The target is the ComK protein from Tepidibacillus.

Target sequence: MKKNQFYPFMLKGSAFFAEPIQDRGLLLKVLYQDGTKEIFSTTAQSFLNQMIHFFGYDLVPLRKQYGQAIGKQQMVPLPLLEDWILIPLKLSNQPNGEFFTGWVVAQSMVHMEEENKSITKLFLEGNHMIYCGHRLSFCDQQIRHVALVQHRYRLLHGKGNLQLKEGRLSYFL

Starting minibinder: QRRRRRHRSRRSRIRIAYFEFIAAIEELIVSFNRDTPFLAPFAKSPEQKREIIEFAYEFLMYKIERAFRRFLEALRAA

Predicted complex (target, then binder):
Amino acid sequence: MKKNQFYPFMLKGSAFFAEPIQDRGLLLKVLYQDGTKEIFSTTAQSFLNQMIHFFGYDLVPLRKQYGQAIGKQQMVPLPLLEDWILIPLKLSNQPNGEFFTGWVVAQSMVHMEEENKSITKLFLEGNHMIYCGHRLSFCDQQIRHVALVQHRYRLLHGKGNLQLKEGRLSYFL
Amino acid sequence: QRRRRRHRSRRSRIRIAYFEFIAAIEELIVSFNRDTPFLAPFAKSPEQKREIIEFAYEFLMYKIERAFRRFLEALRAA
């Protein structure tokens, strides 16, 4: 597997998305918080799945878990850690280019502003500027969903369930 | 007089930046200690659990380094 590709992204990534490269088809562009970039011969879905698998998750159950927190079945932000949450958005390097679903690290989002009625400009840590094929209000909603997803993550991971019927009541026993 | 006011303002900005840096480090460490026992509930092996925890340490170190770099940038801007 390609741990040497996705592991640096988990540490310092800002975003990844498919980019059409002349005479090579779709390749994966990866943006880092230090301003560097890489191109890999893989898909955004494969790259995402490798990171999800690293934490012992599977995509379908993970998306369902956090989709319930926001009332959605698609375009669901995915928390791999409490403070490391991936936002699905349609992304491109160009405002008039073709947009493909990619992922932005919520914690790397610096600023968003309207480019036009259908396109949002994203400014990411590392001085990257990319385009989102969604209007600004949709991107604002995705940011609000991050907070709900983060809260759900804390409930599932950060406090453990103290009301176990058959096991853990040592404080009470 | 103007030079004195600028120096006092710069000292104030430096103290604020230092306090913010220390607070950020304290929050990172507190959060790490609180959350580490619960990081890997779905790990499928002891090896996977170790890898997740090792990543969490590296991620903490990176966040501390980033906080320090932001502090240094604030010093230069002061």

Every structure and every shift in binding described here is a computer prediction, not a measurement.

Q: The binder's F42 rests on target G56 and Y57, while its F55 nestles among target Y7, M10, L11, F54, F55 and L81. What should F42M with F55L do to binding?

A: Predicted binding drops sharply, and no reliable pose emerges. Leucine may underfill the hydrophobic pocket around binder F55, but the two changes can't be separated.

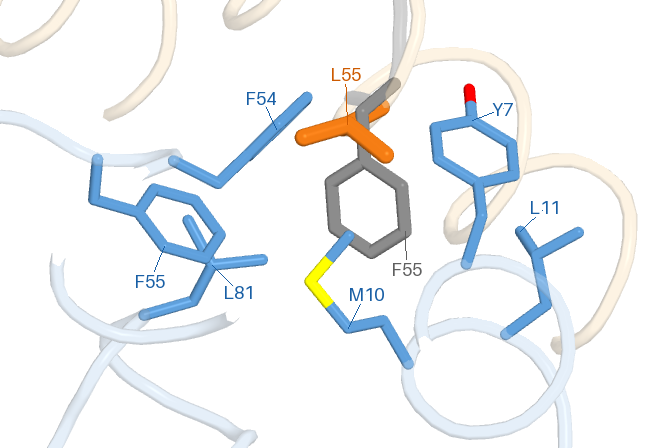
F55L laid onto the earlier pose near target Y7, L11 and F54, with the old side chain gray, the new one orange and target residues blue. Each close-up shows one of several predicted models, with close polar atoms joined by dashes; some don't hold up in repeat predictions, and the text doesn't count them.

Q: Binder F59 lies against target L11, L81 and W84, beside the F55 pocket. Do F55L and F59D together raise binding, lower it or leave it unchanged?

A: They lower it greatly in the prediction, leaving the pose uncertain. Shrinking one ring and replacing its neighbor with a charge probably suits this greasy surface poorly.

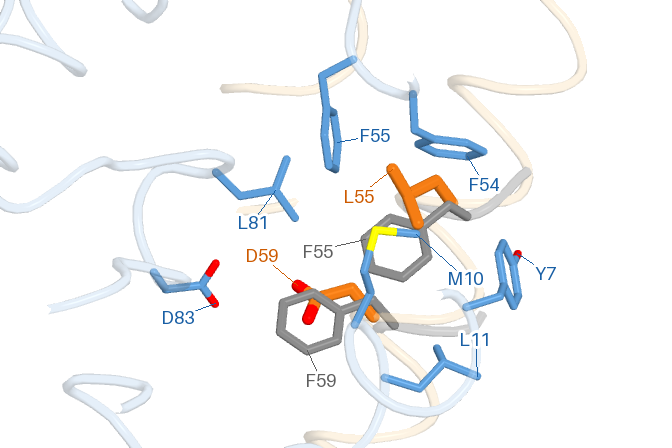
F55L and F59D laid onto the earlier pose near target L11, F54 and L81.

Q: Binder F38 touches target H157. Does the F38W candidate bind more tightly than the starting design?

A: No, it is predicted to bind about as tightly. Tryptophan meets the same histidine, so the larger ring seems to add little. F38 stays.

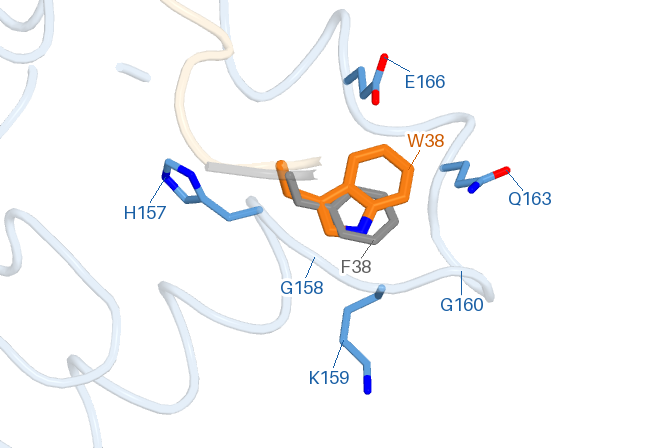
F38W beside target H157.

Q: Binder K63 forms a salt bridge with target D83. If we make K63H, do we lose affinity?

A: Yes, predicted affinity falls steeply. H63 hydrogen-bonds to the backbone of target L11, but the salt bridge is gone, and binder F55 loses touch with target L81. A short, mostly neutral histidine is probably a poor substitute for lysine's reach and charge.

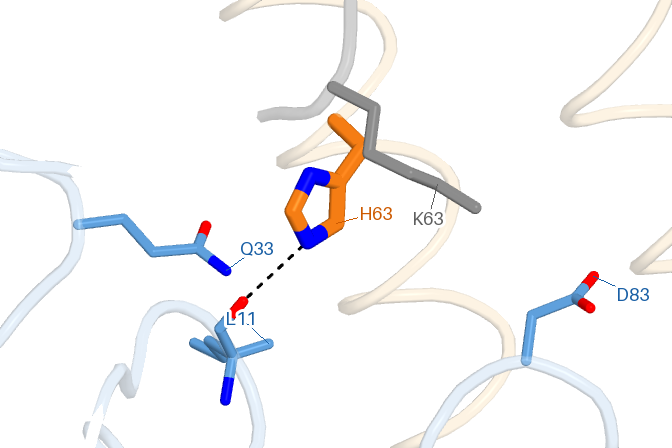
K63H with target L11, Q33 and D83.

Q: Binder R34 pairs with target E82 but also sits near the positive target R154. Does R34W make the binder less sticky?

A: No, it is modelled as about equally sticky. W34 finds no lasting partner and binder F38 leaves target H157, while binder E58 gains contact with target L11. Losing the salt bridge may be offset by relieving repulsion, both at R154 and between binder D35 and target E82. R34 stays.

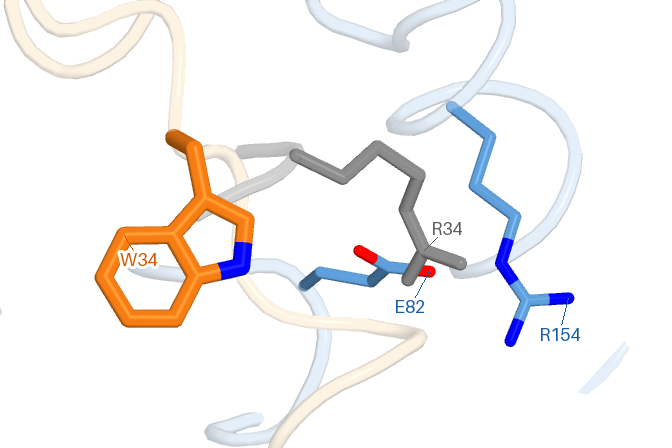
R34W near target E82 and R154.

Q: Binder L28 has no regular contact with the target, P41 touches target H157, and I52 sits against target F54 and F55. True or false: combining L28A, P41K and I52V boosts affinity.

A: True, predicted affinity goes up, and this candidate becomes the current lead. A28 and K41 make no lasting target contacts, and V52 keeps both phenylalanines. Binder R34 now packs against target E82, and binder D35 against target L81, though D35 also nears the like-charged target D83. The first helix may settle better, but no single change can take the credit.

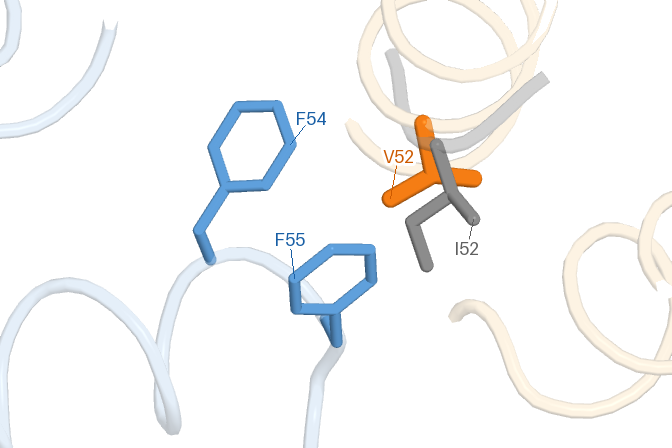
I52V against target F54 and F55.

Q: In the current lead, binder F42 touches target G56, Y57 and F172, loop residue K44 hydrogen-bonds to the target's G56 backbone, and F55 fills its pocket. What do we expect from F42V, K44T and F55L?

A: Much weaker predicted binding, with no dependable pose. All three side chains get smaller, so any could contribute, though F55L recurring makes it a suspect.

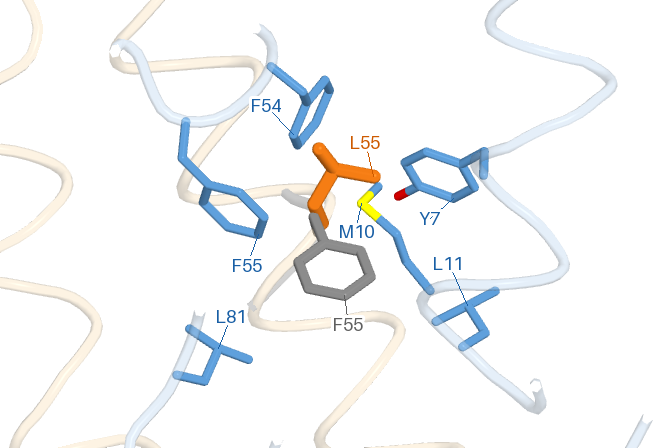
F55L laid onto the earlier pose among target Y7, M10, L11, F54, F55 and L81.

Q: Back to binder F59, on target L11, L81 and W84. Is binding with F59Y higher, lower or unchanged?

A: Essentially unchanged in the model. Tyrosine keeps all three contacts, suggesting that the ring does the work and the hydroxyl is tolerated. Elsewhere, binder R34 and F42 stop packing against target E82 and F172, respectively. The current lead keeps F59.

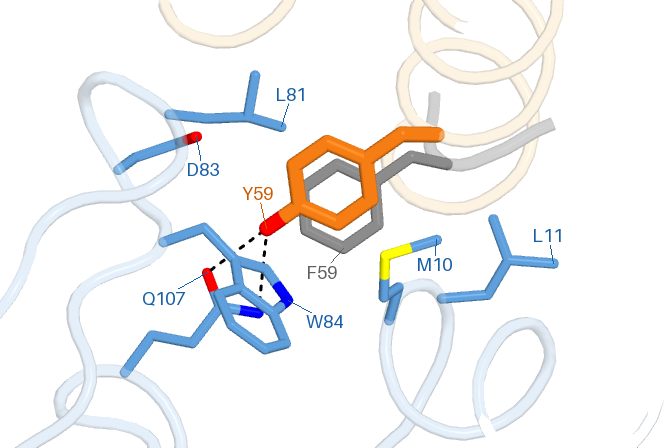
F59Y with target L11, L81 and W84.

Q: Binder D35 touches target L81 and hydrogen-bonds to target Y153 and the E82 backbone, close to the acidic E82 and D83. Binder F55 occupies its hydrophobic pocket. Does a candidate with D35E and F55E bind more tightly?

A: No, it is predicted to bind far less tightly, and its placement is unreliable. Burying a charge among nonpolar side chains is the likelier problem, although a longer acid at 35 could also disturb the hydrogen bonds.

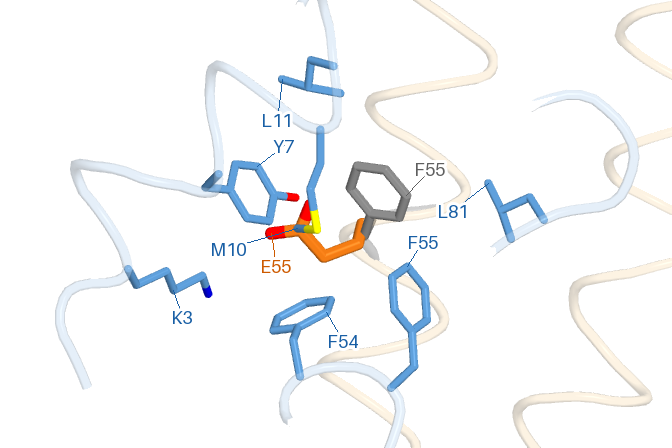
F55E laid onto the earlier pose near target Y7, L11 and F54.

Q: Binder E58 leans on and hydrogen-bonds to target Y7, at the edge of the pocket holding binder F55, while F42 covers target G56, Y57 and F172. Do F42R, F55L and E58S cost us affinity?

A: Yes, a great deal of predicted affinity, and the binder shifts. R42 packs against target F54 and bonds to its backbone, L55 touches only target Y7, P8 and L11, and S58 has no stable partner. Binder K44 also loses its bond to target G56. Leucine seems unable to anchor the original pose, though the other changes may share the blame.

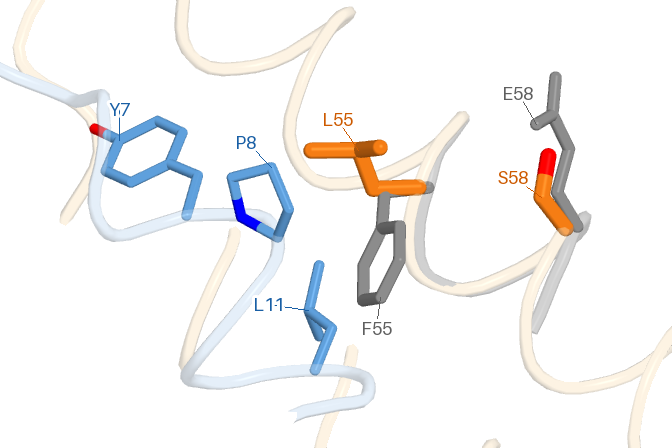
F55L and E58S with target Y7, P8 and L11, the old binder laid onto the new pose.

Q: In the current lead, binder R66 hydrogen-bonds to target Q33. Is the R66H candidate less sticky?

A: Yes, the model makes it less sticky. H66 instead touches and hydrogen-bonds to target E125, while binder Y62 stops packing against target Q33 and binder F42 leaves target F172. Arginine's length and charge probably serve this polar, acidic edge better.

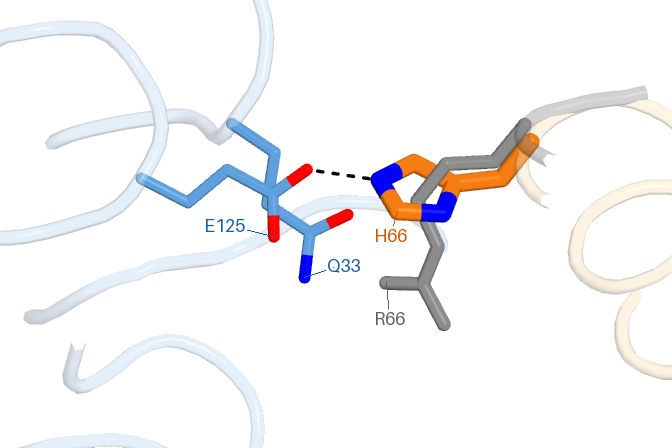
R66H with target Q33 and E125.

Q: Binder A56, on the second helix, makes no consistent target contact. True or false: A56L increases affinity.

A: True, computed affinity rises, and this is now the current lead. L56 reaches target L81, plausibly filling space that alanine leaves empty. That apparently outweighs the contacts lost between binder R34, L39 and K44 and target E82, L81 and G56, respectively.

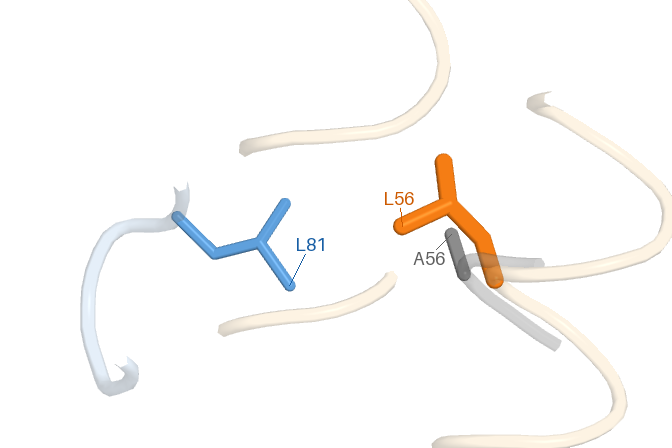
A56L beside target L81.

Q: Binder Y62 lies along target L11, K12 and Q33, hydrogen-bonding to the last, and F59 sits on target L11, L81 and W84. What is the expected effect of F59Y with Y62E?

A: Binding is expected to weaken severely, and the model finds no convincing pose. F59Y alone was tolerated in an earlier lead, which points toward Y62E. Glutamate probably can't replace the ring's broad contact with target L11 and K12.

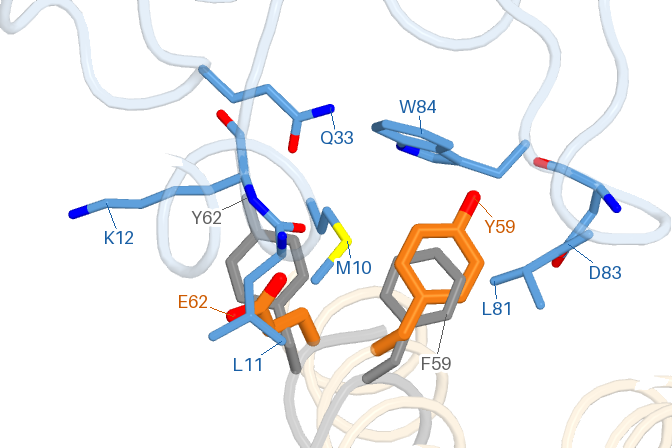
F59Y and Y62E laid onto the earlier pose near target L11, K12, Q33 and W84.

Q: Binder E27 has no persistent target contact, and F42 rests on target G56 and Y57. Do E27S and F42L increase binding, decrease it or leave it alone?

A: They increase predicted binding, giving a new current lead. S27 likewise has no partner, and L42 keeps both contacts. Binder F38 gains target Y57, and binder R34 packs against target E82 and R154. Leucine may let the first helix sit closer, but removing the charge at 27 could matter too.

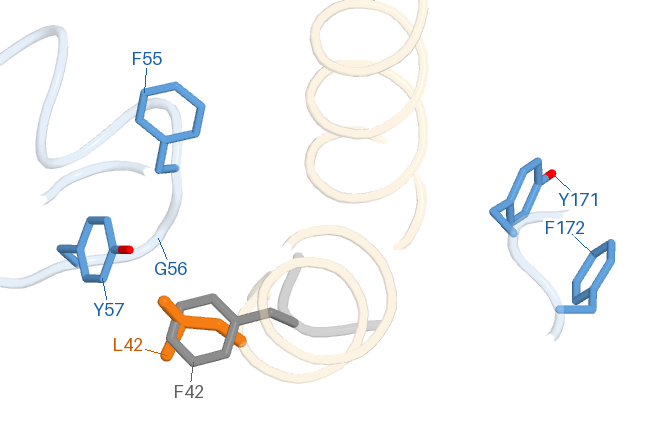
F42L beside target G56 and Y57.

Q: Binder S31 touches and hydrogen-bonds to target E82, while N33 only grazes target N161. Do S31A and N33E make the binder hold on more tightly?

A: No, the predicted grip is about the same. A31 still touches target E82 without the hydrogen bond, and E33 has no regular partner, so neither polar contact appears essential. Neither change is kept.

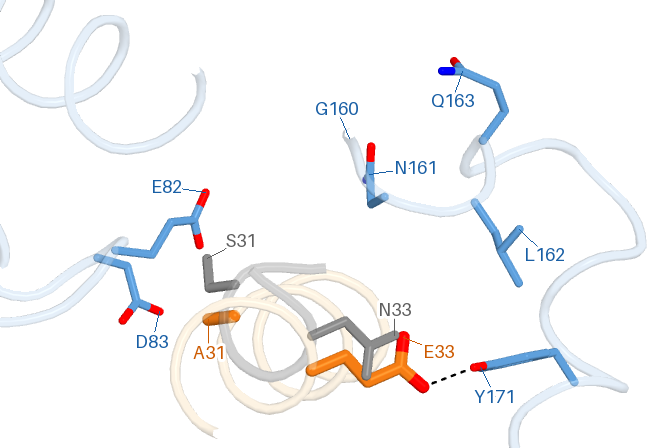
S31A and N33E near target E82 and N161.

The best design overall carries E27S, L28A, P41K, F42L, I52V and A56L. It has a confidently modelled interface and is predicted to bind far better than the starting design.

Final sequence: QRRRRRHRSRRSRIRIAYFEFIAAIESAIVSFNRDTPFLAKLAKSPEQKREVIEFLYEFLMYKIERAFRRFLEALRAA

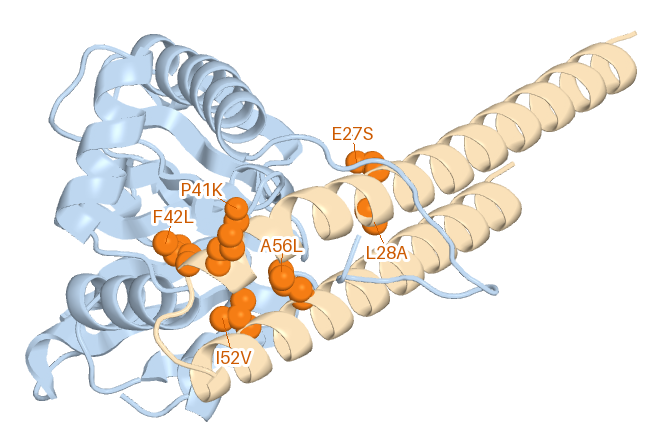
The final complex, with the target pale blue, the binder pale orange and side chains that differ from the start as orange spheres.

The predictions favor a binder whose second helix lays aromatic rings across the target's hydrophobic patch, formed by Y7, M10, L11, F54, F55, L81 and W84. That means phenylalanine at binder position 55, phenylalanine or tyrosine at 59, and tyrosine at 62, flanked by valine at 52 and a leucine at 56 that reaches target L81. Every candidate replacing binder F55 fares far worse, although that change never comes alone.

Around this core, the predictions favor long, positive side chains: binder K63 facing target D83, and binder R66 and R70 facing target E125. On the first helix, leucine at 42 and an aromatic at 38 suit the surface around target G56, Y57 and H157, while positions 31, 33 and 34 seem more forgiving. The changes to avoid are a smaller side chain at binder position 55, acids at 55, 59 or 62, and histidine at 63 or 66.